Student: The target is a DUF86 domain-containing protein from Pseudomonadota: MSAPRLPDYLEHMAQAASDACTFVDGLDKAAFLSDRRTQQAVVMSLIILGEAATKVMDAHPDFAQAHSAVPWRGMRGMRNRIAHGYFDINLDVVWDTVQIALPELLRQLPVLCRAVQIGSGQDDLPGAASG
The starting design is a 90-residue minibinder: GKSKEEKKKELEKEIEELIDQIGYLFFTHIKPPKLGTKLFNELIAGVENKDEKIQELFIEIFAKYSPEAKKELEETVKKLIEALEKLEKV

Predicted starting complex, target first:
């Protein structure tokens, strides 16, 4: 397997964000706060989101800088916070993230995916695969 | 002691982690999220430009949205500034 390309990382971000939103669909906050299985699924999705964002930041830093309206560092920071303090996770913050931040991210990502596709034949991005 | 290169790498890692911590606070505490990202970028630019008035301004703006996290933001920004100053001296 060759190294994953930027479109793959963006798709991983979109899938993780979409999954988290889907997992809480139909729940109110009280139901979420009492549903440990759903909490763990959402938290895992947030970790996956932060990992994919990290790969974009590391492998394609010029792209991340060009799209600075996307909260790259916030997503990595959230993954770091979960990884190093899982037992101290603020579930109110998790809930708000899924309800408010992730839908906006999901609106941003198609624009980024299209920008990558338009430039894919003459891609200037560092580390972009030619094949 | 540590070599110059080892000190530099440690400071650079610390700086990246501190910026990520600040990013986390804006991402999770500011609504709407697009505004949070914009405010985060402005605060970081103020830190990089050593503009104390801009730093104070954006910390106070953050505090209007999340007074309970103001102290954490202030301490993280202080640590970031200190780490950046140490890096300049390496």
């Amino acid at each position: 397997m060759s190294a994953p390309r930027l479109p793959d990382y963006l798709e991983h971000m979109a899938q993780a964000a979409s999954d988290a939103c889907t997992f809480v669909d139909g729940l109110d906050k009280a139901a979420f706060l009492s549903d440990r299985r759903t909490q763990q699924a959402v938290v895992m999705s947030l970790i996956i989101l932060g990992e994919a964002a990290t790969k974009v930041m590391d492998a394609h830093p010029d792209f991340a800088q060009a799209h600075s309206a996307v909260p790259w560092r916030g997503m990595r920071g959230m993954r770091n916070r979960i990884a190093h303090g899982y037992f101290d996770i603020n579930l109110d913050v998790v809930w708000d993230t899924v309800q408010i931040a992730l839908p906006e991210l999901l609106r941003q990502l198609p624009v980024l995916c299209r920008a990558v596709q338009i430039g894919s034949g003459q891609d200037d991005l560092p580390g972009a695969a030619s094949g | 002691g540590k070599s110059k290169e080892e000190k530099k790498k440690e400071l650079e890692k610390e700086i990246e982690e501190l910026i990520d911590q600040i990013g986390y606070l804006f991402f999770t505490h500011i609504k709407p999220p697009k505004l949070g990202t914009k405010l985060f970028n402005e605060l970081i630019a103020g830190v990089e430009n050593k503009d104390e008035k801009i730093q104070e301004l954006f910390i106070e703006i953050f505090a209007k949205y999340s007074p309970e996290a103001k102290k954490e933001l202030e301490e993280t920004v202080k640590k970031l500034i200190e780490a950046l100053e140490k890096l300049e001296k390496v």
How does it sit on the target?

Tutor: Every structure and binding effect we discuss comes from computation, not measurement. The binder's first helix lays Y24 against target G77, M78 and R81, and F27 on a largely nonpolar patch that includes P71, M75 and A101. Binder E16 and D20 form salt bridges with target R73 and R76. Binder K31, in a loop, pairs with target D96, and the second helix rests P33 on target I100, A101 and E104. From the fourth helix, binder E72 pairs with target R81.

Student: Does the design with the binder swap K34->Y bind less or more avidly than the start?

Tutor: About equally, by prediction. K34, in the second helix, only grazes target E104. Tyrosine lies against that glutamate and makes a backbone hydrogen bond to it, but the added contact brings no evident benefit. The start remains the incumbent, our best design so far.

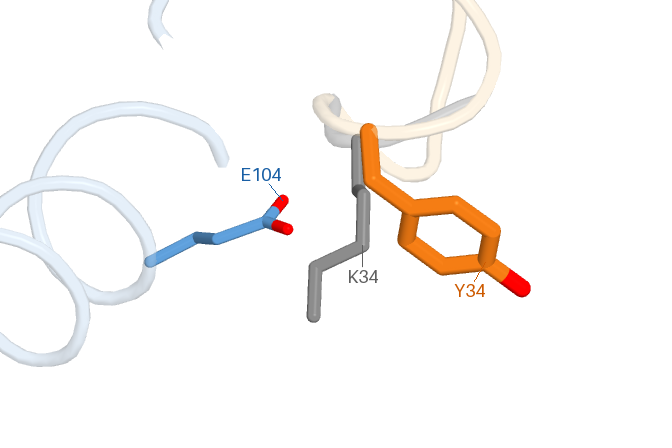
K34->Y beside target E104, with the old side chain gray, the new one orange and the target's residues blue. Here and below, any dashes link polar atoms that lie close in one sampled model; some don't hold up in repeat predictions, and the text doesn't count them.

Student: I need a binder at least as good as the incumbent. Does F58->K clear that bar?

Tutor: Yes, it is predicted to surpass it. Neither residue at this third-helix position keeps contact with the target, so the interface doesn't explain the gain. Perhaps lysine suits the binder's own helix better. This design becomes the incumbent, and K58 is carried forward.

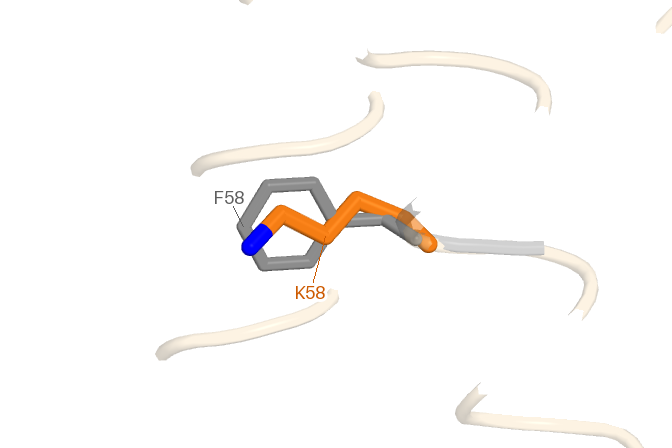
F58->K, with no target residue near enough to draw.

Student: Is the binder worse than the incumbent after Y24->Q?

Tutor: Yes, predicted binding is far worse. Glutamine still touches target G77 and M78, but trades packing against R81 for a hydrogen bond. A broad ring probably covers the methionine and arginine in a way that a slim, polar side chain cannot. Y24 stays.

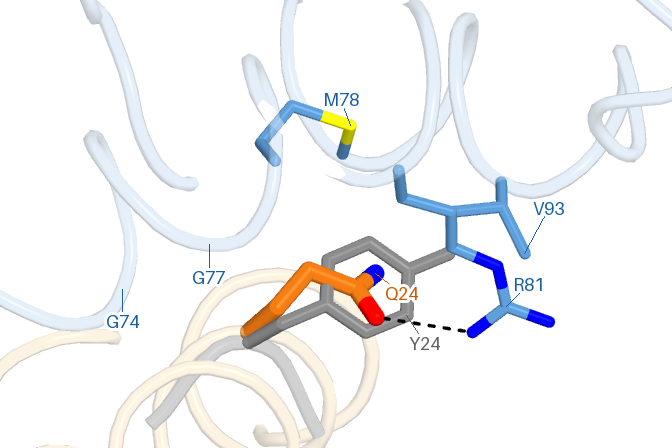
Y24->Q among target G74, G77, M78, R81 and V93.

Student: If we make T37->M, do we lose affinity?

Tutor: Yes, computed affinity falls. Threonine, in the second helix, sits against target A69, whereas methionine reaches P71 instead. The short side chain seems to fit this target loop better than a long, flexible one, so T37 is kept.

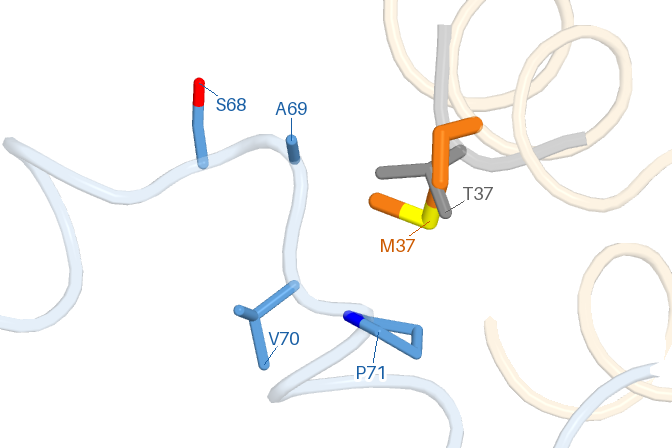
T37->M beside target S68, A69, V70 and P71.

Student: Is P33->K a gain or a loss for binding, in your view?

Tutor: A large loss, as modelled. Lysine retains proline's contacts with target I100 and A101 but loses E104, despite their opposite charges. A long, charged side chain may be hard to accommodate where the compact proline sits.

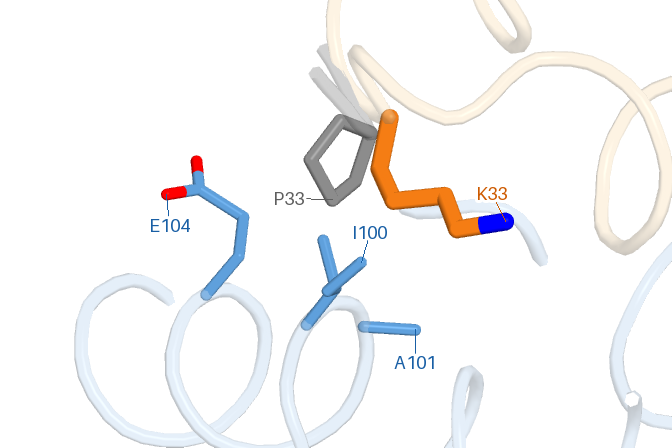
P33->K with target I100, A101 and E104.

Student: Does the T28->A design hold the target less or more tightly than the incumbent?

Tutor: About as tightly, the prediction says. Both residues touch target V93 from the first helix, which suggests that threonine's hydroxyl and extra methyl add little. The incumbent keeps T28.

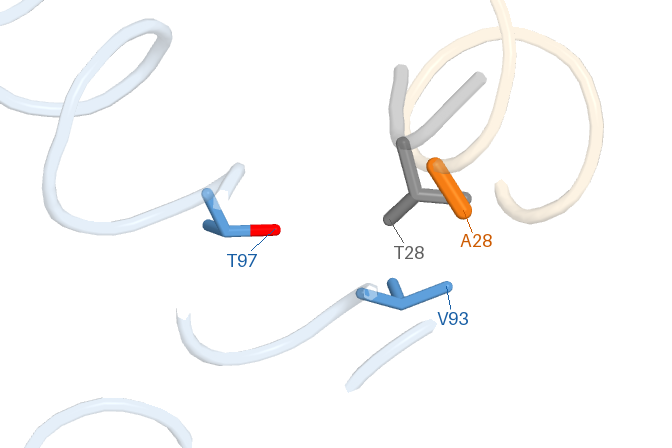
T28->A near target V93 and T97.

Student: Does E16->Y give a design at least as good as the incumbent?

Tutor: No, it is predicted to fall far short. The salt bridges to target R73 and R76 give way to a backbone hydrogen bond with R73. Either the lost charge or the bulky ring could be responsible, and this swap alone cannot separate them.

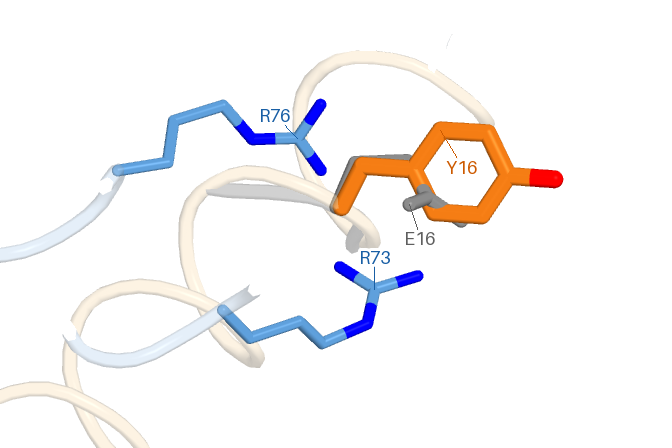
E16->Y facing target R73 and R76.

Student: Does E72->H leave us with a worse binder?

Tutor: Yes, it is expected to bind worse. Glutamate forms a salt bridge with target R81, while histidine merely brushes it. Being mostly neutral, histidine is presumably a poor partner for the positive arginine.

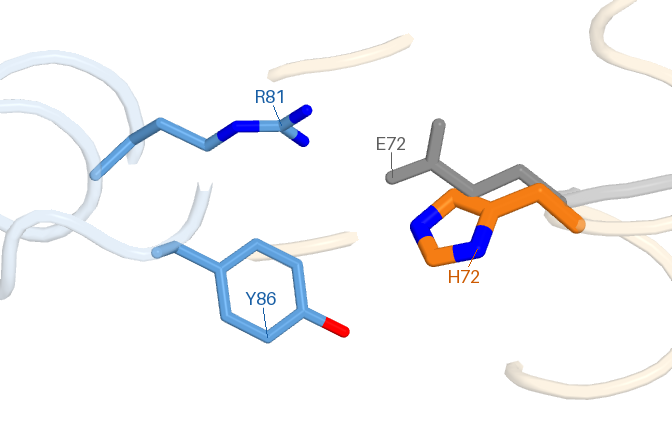
E72->H near target R81 and Y86.

Student: Would E16->D cost us affinity?

Tutor: No, predicted affinity is about the same. The shorter aspartate keeps the salt bridge to target R73 and adds a backbone hydrogen bond there, but no longer pairs with R76. That bridge appears dispensable, though the incumbent retains E16.

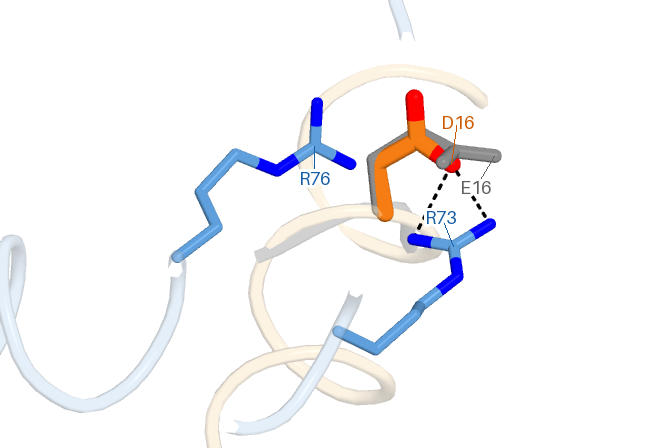
E16->D with target R73 and R76.

Student: Would you call F27->W a gain or a loss?

Tutor: A predicted gain. Tryptophan keeps the contacts with target P71, G74, M75, T97 and A101, gives up M78 and reaches L102. Binder T37 also picks up target P71. The larger ring seems to fill this nonpolar patch more fully. The new incumbent carries both W27 and K58.

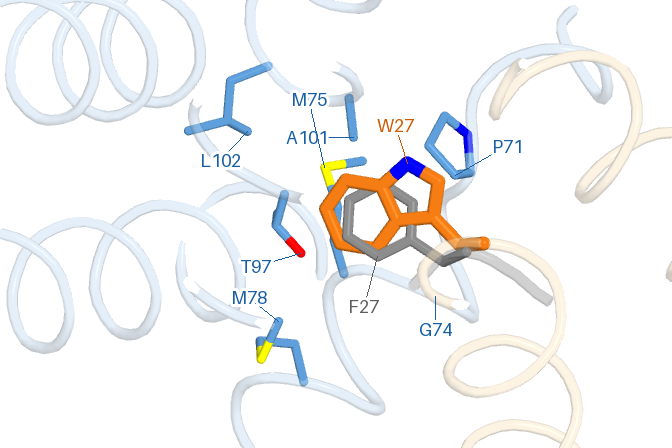
F27->W among target P71, G74, M75, M78, T97, A101 and L102.

Student: Against that incumbent, does the E16->A design bind less or more avidly?

Tutor: About equally, as computed. Alanine loses the salt bridges to target R73 and R76 and has only a backbone hydrogen bond to R73, just as tyrosine does. That points to bulk, more than lost charge, as tyrosine's problem. Binder D20 may be partner enough for these arginines.

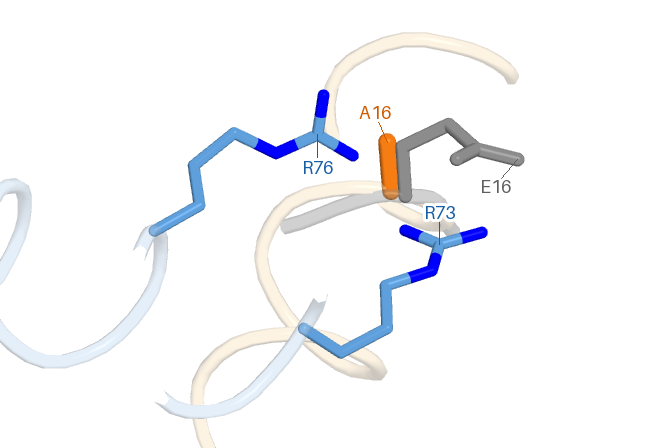
E16->A beside target R73 and R76.

Student: With W27 in place, does E16->D measure up to the incumbent?

Tutor: Yes, it roughly matches it in the prediction. Aspartate again holds target R73 by a salt bridge and a backbone hydrogen bond, and lets go of R76. The tolerance holds with either ring at binder position 27, and E16 stays.

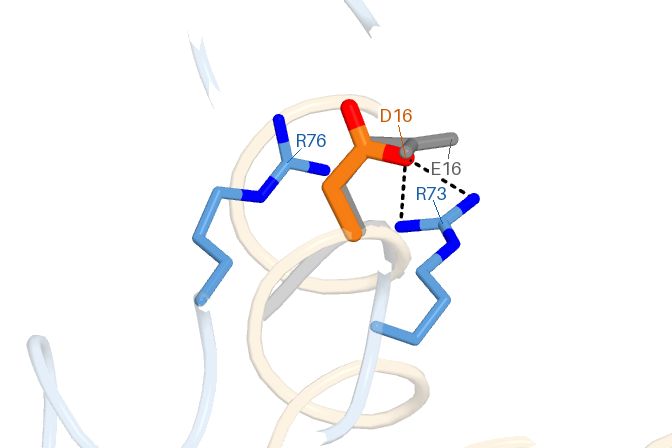
E16->D next to target R73 and R76.

Student: Is the binder any worse after P33->A?

Tutor: No, modelled binding is about the same. Alanine loses target I100, keeps A101 and meets E104 through a backbone hydrogen bond, while binder H29 gains contact with target V93. A small residue apparently serves without proline's ring, but the swap is not carried forward.

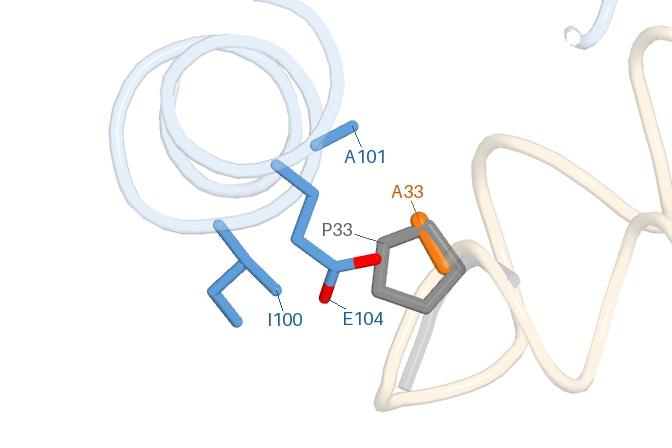
P33->A beside target I100, A101 and E104.

Student: If we make K34->H, does affinity drop?

Tutor: No, computed affinity holds. In this incumbent, K34 already lies against target E104 and makes a backbone hydrogen bond to it. Histidine keeps both and adds further hydrogen bonding, perhaps worth little because water competes for such partners. K34 remains.

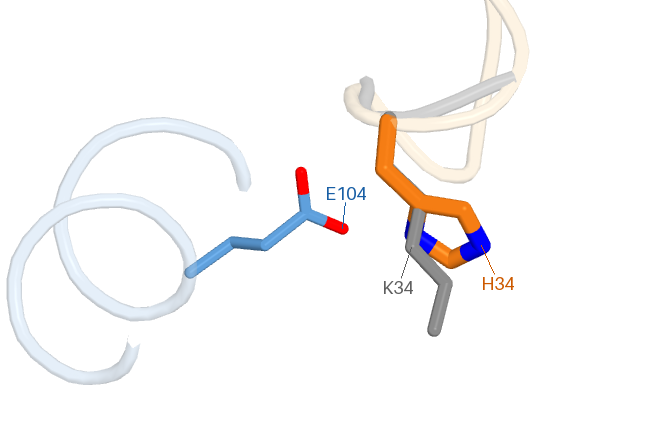
K34->H beside target E104.

Student: How do you read I59->K, as a gain or a loss?

Tutor: Seemingly neither; the prediction is a wash. Like its third-helix neighbour at 58, this position has no lasting target contact before or after. Here lysine brings no benefit, so adding positive charge is evidently no general recipe.

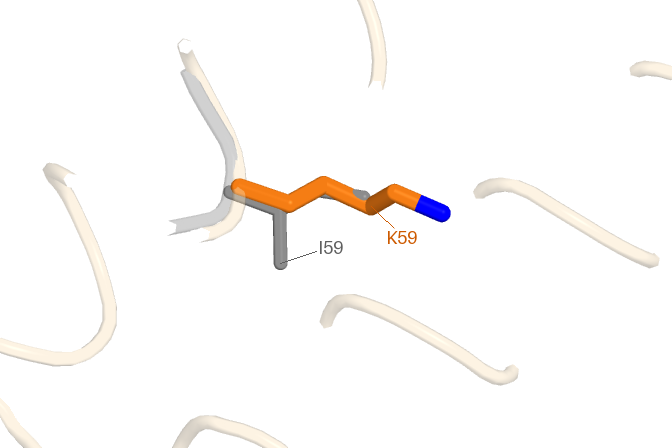
I59->K, with no target residue close enough to show.

Student: Does the G23->I design bind more weakly or more strongly than the incumbent?

Tutor: More weakly, by prediction. Glycine only skims target R73 and G74. Isoleucine presses on both, and the binder shifts. Binder Q21 now meets target G77 and R81, and binder Y24 meets target G74. However, target R73 loses its salt bridge with binder E16 and its contact with binder I19, and binder D20 stops packing against target R76. Having no side chain probably lets glycine bring the helices close together.

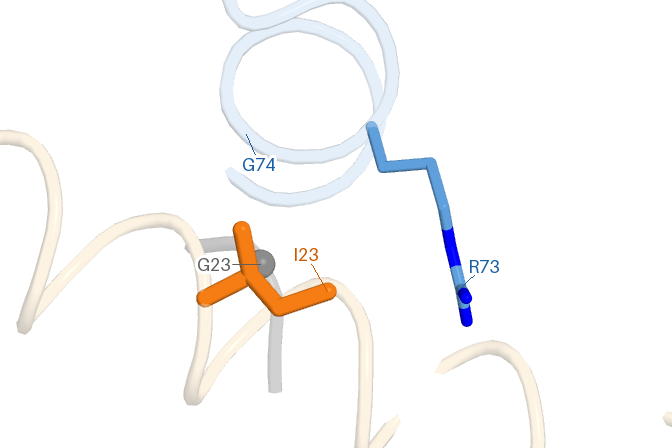
G23->I against target R73 and G74.

Student: Does E72->S reach the standard the incumbent sets?

Tutor: No, its predicted binding falls short. Serine is short and uncharged, and the salt bridge to target R81 disappears with no stable contact in its place. Together with the histidine result, this suggests that the charge pair matters.

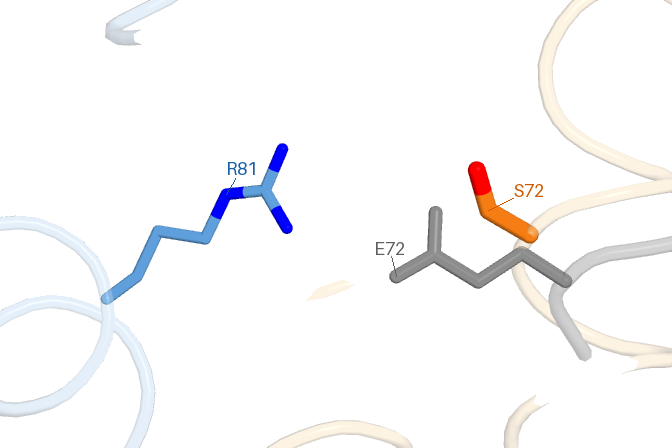
E72->S near target R81.

Student: Is the K34->L design a poorer binder than the incumbent?

Tutor: No, it is expected to bind about as well. Leucine rests on target A69 instead of E104, while the backbone hydrogen bond to E104 survives. Tyrosine and histidine make that bond too, which may be why the side chain matters so little. The incumbent stands.

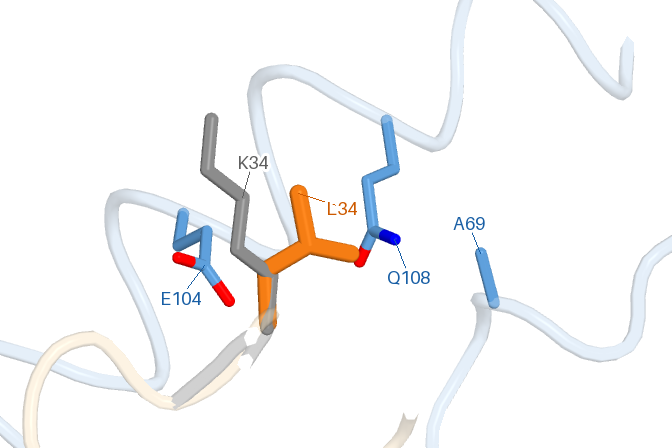
K34->L with target A69, E104 and Q108.

Student: Do we give up affinity with P33->E?

Tutor: Yes, modelled affinity falls. Glutamate keeps none of proline's contacts with target I100, A101 and E104. Binder K34 loses its backbone bond to E104, and binder T37 leaves target A69 and P71. New contacts, from binder H29 to target V93 and from binder N41 and I44 to target A69, do not compensate. As with lysine, a long, charged residue seems to fit badly, and here target E104 may also repel it.

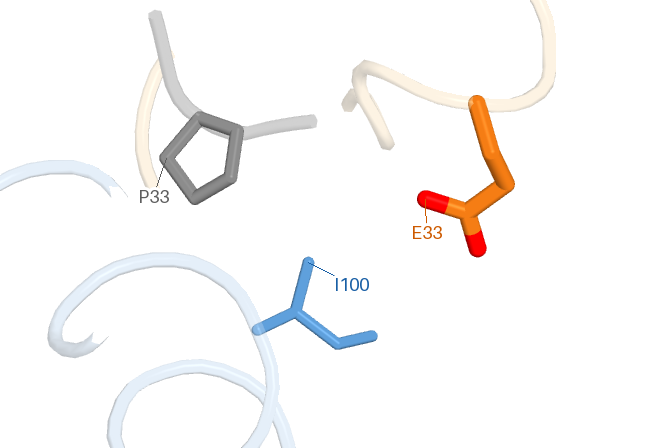
P33->E near target I100, with the old binder laid onto the new pose.

Student: Which design is best overall?

Tutor: The one carrying F58->K and F27->W: GKSKEEKKKELEKEIEELIDQIGYLFWTHIKPPKLGTKLFNELIAGVENKDEKIQELKIEIFAKYSPEAKKELEETVKKLIEALEKLEKV
It is predicted to bind far better than the start, and its interface is modelled with confidence.

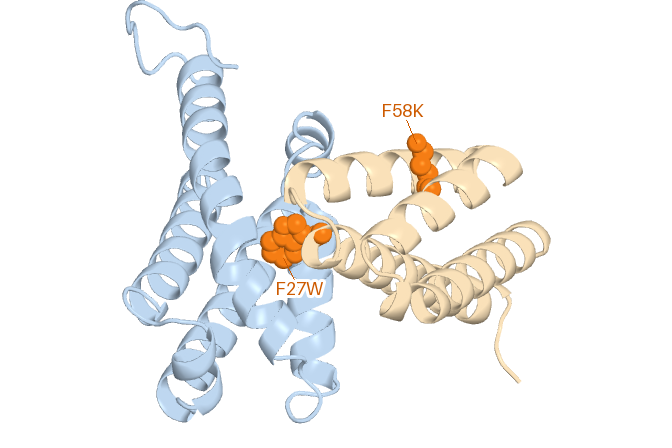
The final complex, with the target pale blue, the binder pale orange and the side chains that differ from the start as orange spheres.

Student: So what does this target want from a binder?

Tutor: The predictions favor aromatic rings on the binder's first helix: tryptophan at 27 for the patch around target M75, A101 and L102, and tyrosine at 24 across target M78 and R81. They favor glutamate at binder 72 to pair with target R81. Where the fit looks close, they prefer compact binder residues: glycine at 23, proline or alanine at 33, and threonine at 37. Lysine is preferred to phenylalanine at 58, for reasons the contacts don't reveal.

Binder positions 28, 34 and 59 tolerate the swaps tried, and 16 accepts glutamate, aspartate or alanine. Binder D20 and K31 keep their salt bridges, but no swap tests their worth. The predictions argue against bulk at binder 16 or 23, long charged side chains at 33, methionine at 37, and giving up either the ring at 24 or the negative charge at 72.